Researcher: The target is sarcosine oxidase subunit gamma, from the FCB group.

Target sequence: MTERGFTARSTTPTSMTPAYSSGQVSSRQALGPLSAVAPEGWVAQQPSSSMRVAQYGLPGPAGEATLGIFFFGPGQGGSVEANIERWFGQFKQEDGQPAQGRRWTRQVGDIEITGVDVSGTFAAGMGMGDSEPQPGYRMLGAIAVHRLGTVFFKMTGPAQTVAQWAVSFDEFLGSLQAGSVEP

Starting minibinder: NDAKKLADLFKKYKDDDKKLVEEFKKEYIKIQKPSKEVKKVLLKAKNKLDVVEFLEGFPENKEILDAIN

Predicted structure:
């Protein structure tokens, strides 16, 4: 990656892809005060509501996983700890015991990321309403904190599908950049 | 109207998540008169993301979500 160039920007016309052959697929997506490069194979979707800055479908033979991305303005969205606790509370083991999972942290430039990786039965949480519990589900969640604002990432779906895309999610987070400021 | 009144809380309290959550719960219950199950889910909300996910999780909230823009 020695030719990345920190001040150069590549502008590529999008109309040059005949017969669905892909050309250069480096397309950086705005995510509120941050940006990231969507990995190959992620399917951009119309967000389920105007409260999502982006949404992706992640196909797999066990069913689709969905990544929702949220930004509510600078200083909004609640504490990292409160959101992590809430996300763990959305899962139960098959016998009703608390879900199993882990929490991690990562630094990408001046962005501090706290993440969760939790599996189990995805019970009726805020987004489920009265829906039947979803056994065999996994969430990869992340909260990216920067002085320009906090962005929330929530990937949920069948555990096999989430596992298929876990590396690409990690690469996506690794591609995060803050606005136009290079520290 | 009722959906706009609830949606306007997001604008009114855009810089105060705690107040937004408190007022949204109170006004939603008063205006929408939700079932016991819906109310139980709403009362668990602790922050703005929880309120947004609550709204997305029940089809009857679509008009409210559409009005938040």
């Amino acid at each position: 990656m020695t030719e990345r160039g920190f001040t150069a920007r590549s502008t590529t016309p999008t109309s040059m892809t005949p017969a669905y052959s892909s050309g250069q697929v480096s397309s950086r997506q705005a995510l509120g005060p941050l940006s990231a490069v969507a990995p190959e194979g992620w399917v951009a979707q119309q967000p389920s509501s105007s409260m999502r800055v982006a949404q992706y479908g992640l196909p797999g033979p066990a069913g689709e996983a969905t990544l929702g991305i949220f930004f509510f303005g600078p200083g909004q969205g609640g504490s990292v700890e409160a959101n992590i606790e809430r996300w763990f509370g959305q899962f139960k083991q098959e016998d009703g015991q608390p879900a199993q999972g882990r929490r991690w942290t990562r630094q990408v430039g001046d962005i501090e990321i706290t993440g969760v990786d939790v599996s189990g039965t995805f019970a009726a949480g805020m987004g489920m309403g009265d829906s039947e519990p979803q056994p065999g589900y996994r969430m990869l969640g992340a909260i990216a904190v920067h002085r320009l604002g906090t962005v929330f990432f929530k990937m949920t779906g069948p555990a096999q599908t989430v596992a298929q895309w876990a590396v690409s999610f990690d690469e996506f987070l690794g591609s995060l950049q803050a606005g136009s400021v290079e520290p | 109207n009722d959906a706009k009144k609830l949606a306007d809380l997001f604008k009114k309290y855009k810089d105060d998540d705690k107040k937004l959550v408190e007022e949204f719960k109170k006004e939603y219950i008063k205006i929408q008169k939700p079932s016991k199950e819906v109310k139980k889910v709403l009362l668990k909300a602790k922050n703005k993301l929880d309120v947004v996910e609550f709204l997305e999780g029940f089809p009857e909230n679509k008009e409210i979500l559409d009005a938040i823009n």

Modeller: All structures and outcomes here are computed predictions, untested by experiment.

Researcher: What does E37D+V41K do in the binder's third helix?

Modeller: Glu37 grazes the target's Asp130, and Val41 rests on its Met126. The pair is predicted to be strongly advantageous and becomes the parent for further mutations. Asp37 makes no lasting contact, while Lys41 keeps Met126 and hydrogen bonds to the target's Gly127 backbone. Binder Lys48 also gains a hydrogen bond to target Gln76. Lysine's long stem and polar tip may suit the Met126 loop, though either mutation could contribute.

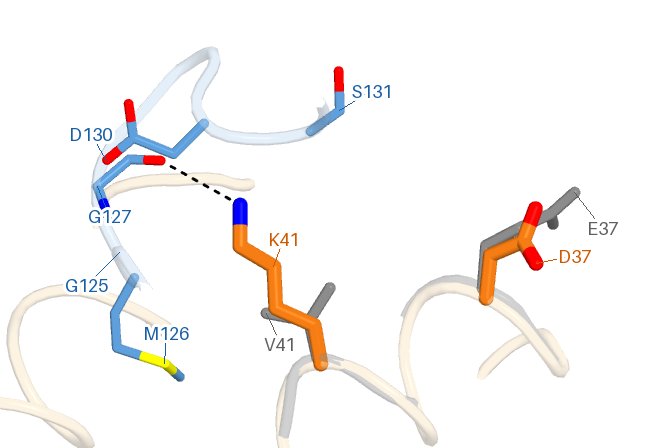
E37D+V41K near target Met126, Gly127 and Asp130, with the old binder overlaid on the new pose, old side chains gray, new ones orange and target residues blue. Here and below, any dashes link polar atoms that lie close in one sampled model; the description keeps to bonds found in a majority of the models.

Researcher: And F54Y, in helix 4?

Modeller: Phe54 lies against target Met126. This variant scores far below the parent and is dropped. No reliable binding arrangement emerges; perhaps the added hydroxyl is hard to accommodate beside the nonpolar methionine.

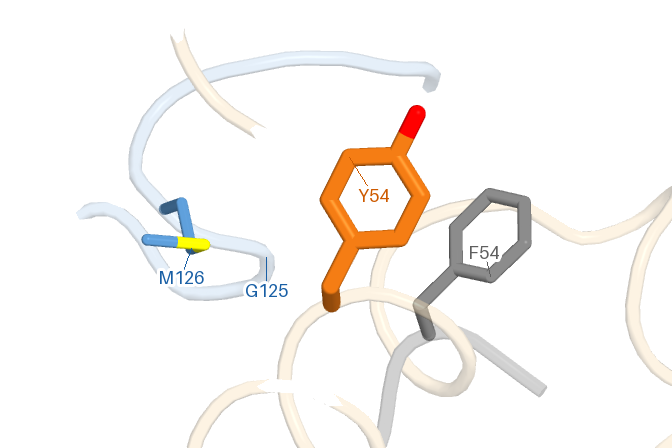
F54Y beside target Gly125 and Met126.

Researcher: What about K41I+V51L?

Modeller: Lys41 holds target Met126 and Gly127, while Val51, in helix 4, has no regular partner on the target. The pair is predicted to be severely damaging, so the parent stays. The binder docks differently, with Ile41 on target Met51 and Phe72 and Leu51 still unengaged. Isoleucine's side chain cannot hydrogen bond and may favor that other hydrophobic patch.

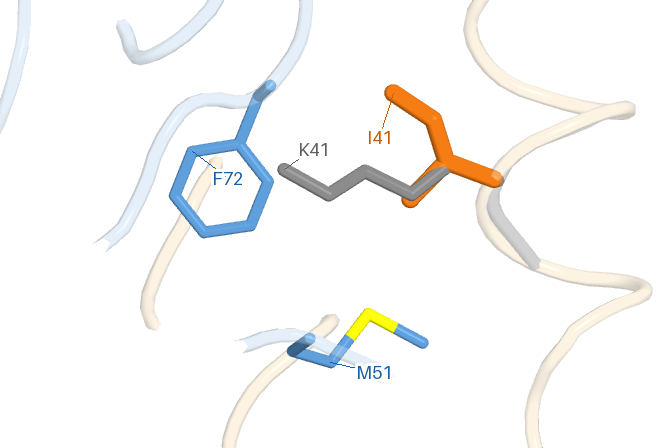
K41I near target Met51 and Phe72, with the old binder overlaid on the new pose.

Researcher: How does K41I+K48R fare?

Modeller: Besides Lys41, this replaces Lys48 in helix 4, which touches target Phe72 and hydrogen bonds to Gln76. It scores far below the parent and is discarded. Arg48 preserves both contacts, but Ile41 only brushes target Met126, and the binder shifts, taking its Glu53 and Phe54 off that methionine. This suggests trouble at position 41 without isolating it.

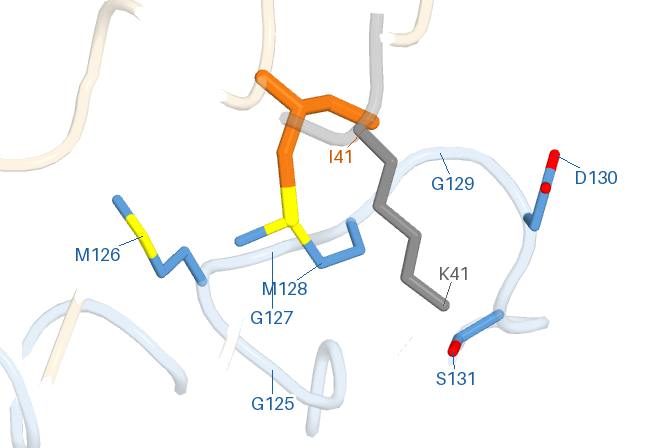
K41I beside the target loop from Gly125 to Ser131.

Researcher: And Q32K+K41I?

Modeller: Gln32, in helix 2, has no persistent target contact, whereas Lys41 engages the target's Met126 loop. The combination is predicted to be very damaging and is not kept. The binder cannot be placed with confidence, so contacts offer no explanation, although K41I is again a suspect.

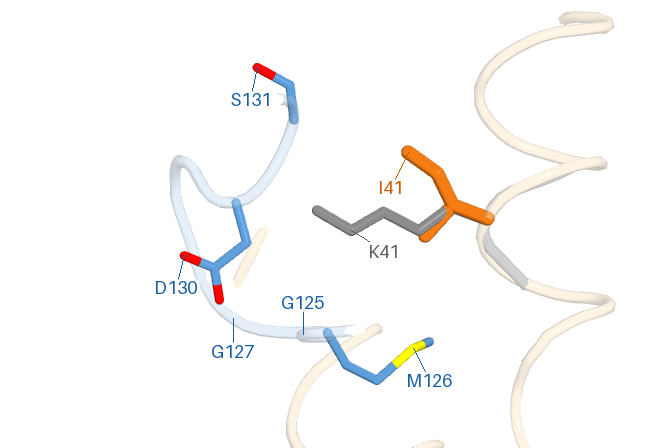
K41I near target Met126 and Gly127, with the variant overlaid on the parent's pose.

Researcher: What happens with A45I, in the loop after helix 3?

Modeller: Ala45 lightly touches target Met126. The variant scores below the parent, which stands. Ile45 makes equally faint contact. Binder Lys41 leaves target Met126 and Gly127 for the Gly129 backbone, while binder Lys44 and Phe10 pick up target Met126 and Met51, respectively. The extra bulk seems to rearrange its neighbors without adding useful packing of its own.

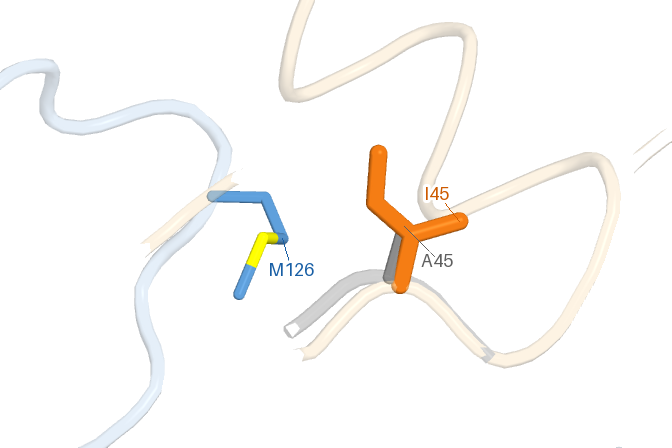
A45I beside target Met126.

Researcher: What about K48R+F58Y?

Modeller: Lys48 contacts target Phe72 and Gln76; Phe58, in the loop after helix 4, has no stable contact in this parent. The pair is predicted to be advantageous and is carried forward. Arg48 retains both partners, Tyr58 skims target Met128, and binder Lys14 settles against target Gln76. Arginine's broad, flat tip or tyrosine's more polar ring might help, but their effects cannot be separated.

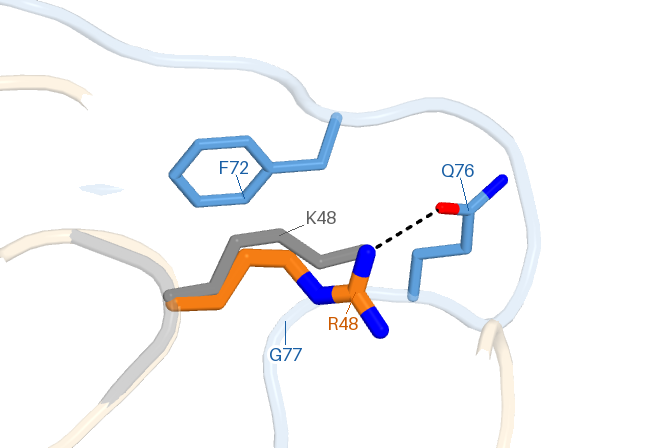
K48R with target Phe72, Gln76 and Gly77.

Researcher: And V51L alone?

Modeller: Val51 has no steady partner across the interface. The variant scores above the parent and replaces it. Leu51 has none either, but binder Leu49 now reaches target Phe152, and binder Lys44 hydrogen bonds through its backbone to target Arg86. Leucine favors helices more than valine does, so it may help seat helix 4. Its earlier pairing with K41I may have hidden this benefit.

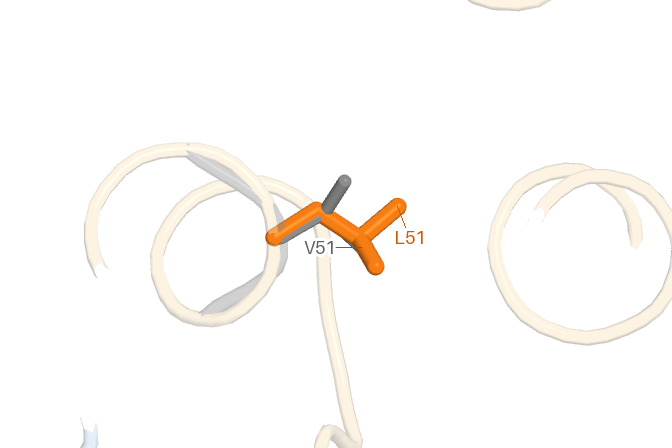
V51L, with no target residue near enough to draw.

Researcher: How does R48K+E53D compare?

Modeller: Arg48 leans on target Phe72. Glu53, also in helix 4, touches target Phe70 and forms salt bridges with Arg52 and Lys154. The variant scores far below the parent and is set aside, with no dependable docking. Lysine at 48 allowed docking earlier, so I suspect the shorter aspartate struggles to reach those positive charges.

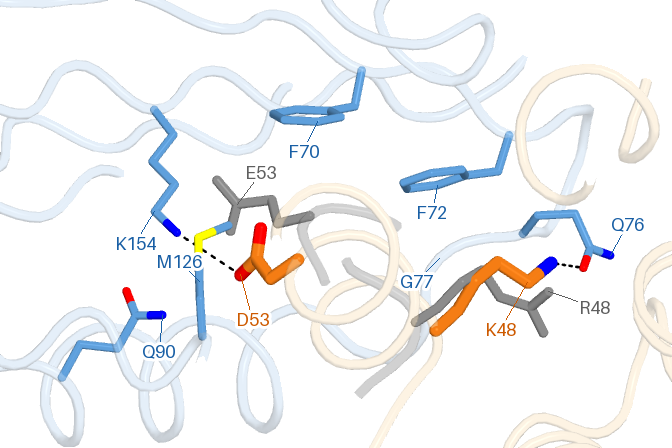
R48K+E53D with target Phe70, Phe72, Gln76 and Lys154.

Researcher: What does D17N+N47W do?

Modeller: Asp17, in helix 2, hydrogen bonds to the target's Gly78 backbone, and Asn47, just before helix 4, to its Asn83. The pair is predicted to be highly damaging and is dropped. No clear binding mode remains. Losing aspartate's charge could weaken the backbone bond, or tryptophan could crowd a small polar site.

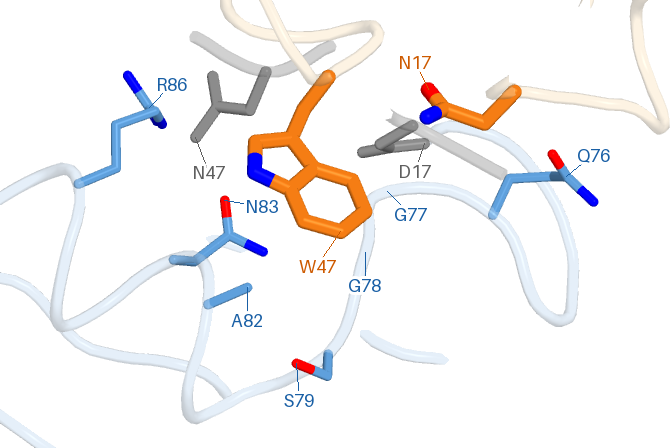
D17N+N47W near target Gly77, Gly78, Asn83 and Arg86.

Researcher: And K41I by itself?

Modeller: In this parent, Lys41 lies on target Met126 without a steady bond to Gly127. The variant scores far below the parent, which remains. Its placement is uncertain, but K41I alone evidently suffices for a large predicted loss. A stiff, branched, nonpolar side chain may suit this glycine-rich loop less than flexible lysine does.

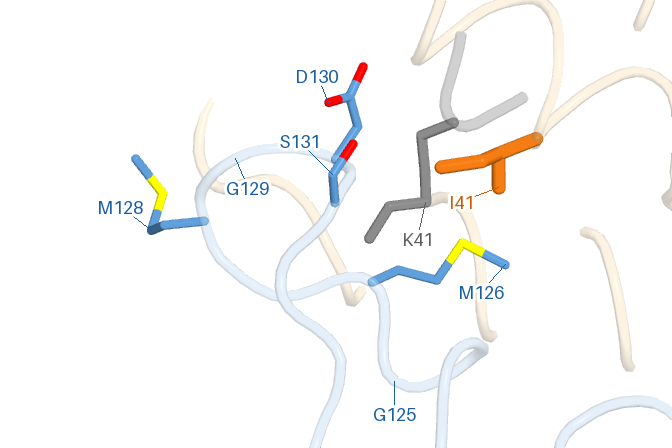
K41I near target Gly125, Met126 and Asp130.

Researcher: What about D50S, in helix 4?

Modeller: Asp50 sits against target Arg86 and Met126, forming a salt bridge with the arginine. The mutation is predicted to be severely damaging and is not retained. Ser50 touches only Arg86, and the binder shifts toward target Gly77 and Gly125, separating its Lys41 from Met126. Serine probably lacks the charge needed to anchor this spot.

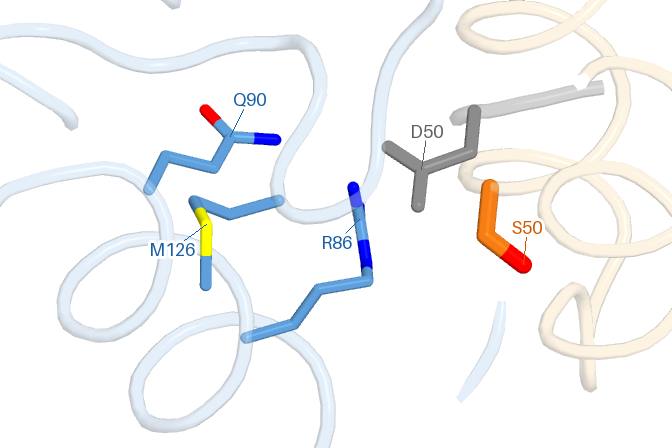
D50S with target Arg86, Gln90 and Met126.

Researcher: And F10L+D50H?

Modeller: Phe10, in helix 1, just brushes target Gln76, while Asp50 pairs with target Arg86. This scores far below the parent and is discarded. Leu10 has no regular contact, and His50 touches Arg86 without the salt bridge. The binder moves, its Lys44 and Lys46 losing Arg86 as well. The missing negative charge is a plausible cause, though F10L may contribute.

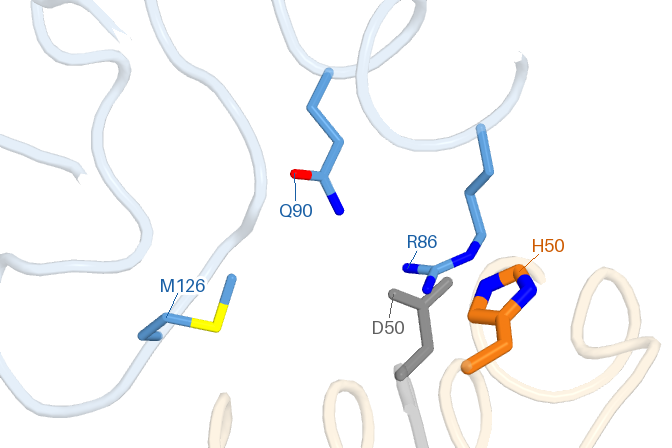
D50H beside target Arg86, Gln90 and Met126.

Researcher: How about F10N+K41N?

Modeller: Phe10 grazes target Gln76, and Lys41 rests on target Met126. The pair is predicted to be strongly damaging, leaving the parent in place. Asn10 is unengaged, yet Asn41 keeps Met126 and hydrogen bonds to the target backbone there and at Gly127. Other contacts appear too, but binder Glu53 loses its salt bridge to target Arg52. That loss, lysine's missing charge or poorer internal packing without Phe10 could outweigh the added bonds.

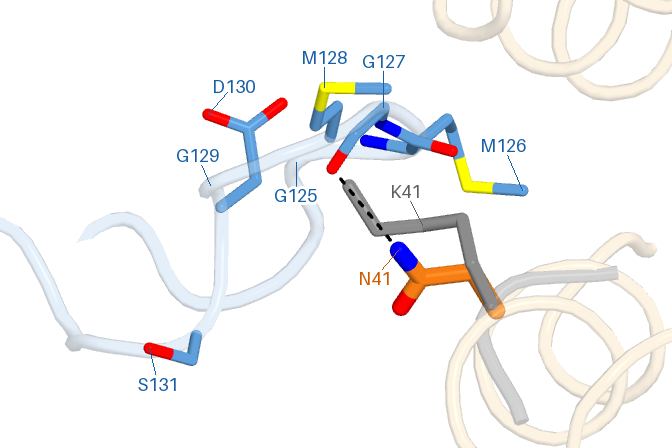
K41N along the target loop from Gly125 to Ser131.

Researcher: What does D50F give?

Modeller: Asp50 supplies both packing, against target Arg86 and Met126, and a salt bridge. The variant scores far below the parent and is dropped. Phe50 preserves the packing, and binder Glu53 takes up a salt bridge to Arg86, but binder Lys44 and Lys46 lose their hold on it. Packing apparently cannot replace a negative charge at position 50.

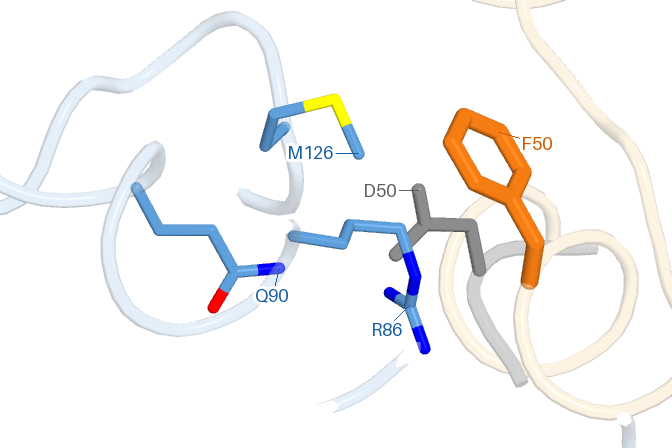
D50F with target Arg86, Gln90 and Met126.

Researcher: And D50E+Y58T?

Modeller: Asp50 bridges to target Arg86, while Tyr58 has no lasting target contact in this parent. The pair is predicted to be very damaging and is not adopted. No trustworthy arrangement emerges. Glutamate keeps the charge but is longer, so geometry may matter too, although Y58T could be responsible.

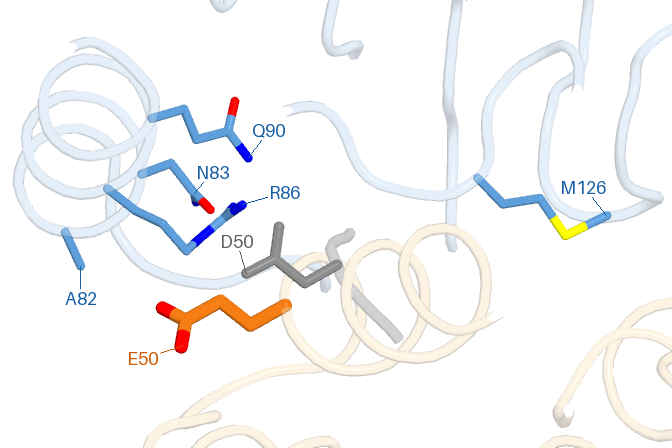
D50E near target Asn83, Arg86 and Met126.

Researcher: Which design comes out best overall?

Modeller: The one carrying E37D+V41K+K48R+V51L+F58Y. It scores far above the start and has a confidently predicted interface.

Final sequence: NDAKKLADLFKKYKDDDKKLVEEFKKEYIKIQKPSKDVKKKLLKAKNRLDLVEFLEGYPENKEILDAIN

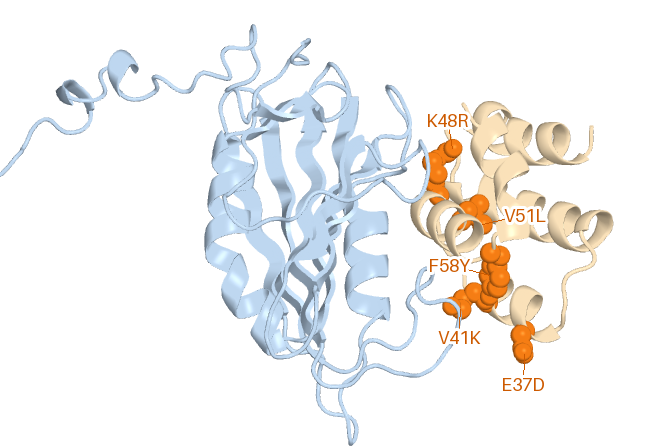
The whole final complex, with the target pale blue, the binder pale orange and side chains that differ from the start as orange spheres.

Researcher: What does this target want from a binder?

Modeller: The predictions favor a hydrophobic center flanked by matched charges, mostly on binder helix 4. Leu49 covers target Phe70, Phe72 and Phe152, Arg48 lies on Phe72, and binder Val52 and Ile68 meet target Met51. Binder acids answer the target's positive residues: Asp50 with Arg86, Glu53 with Arg52 and Lys154, and Glu56 with Arg52. Positions 49, 52, 56 and 68 are never varied, so their roles rest on modelled contacts alone.

Around this center, the predictions favor flexible Lys41 against target Met126, Leu51 as indirect support, and small polar Asp17 and Asn47 facing target Gly78 and Asn83. They argue against removing the charge at 50, placing isoleucine at 41 or 45, or adding a hydroxyl to Phe54. Changing the length of the acids at 50 and 53 also looks risky, though that evidence, like that for 17 and 47, comes only from paired mutations.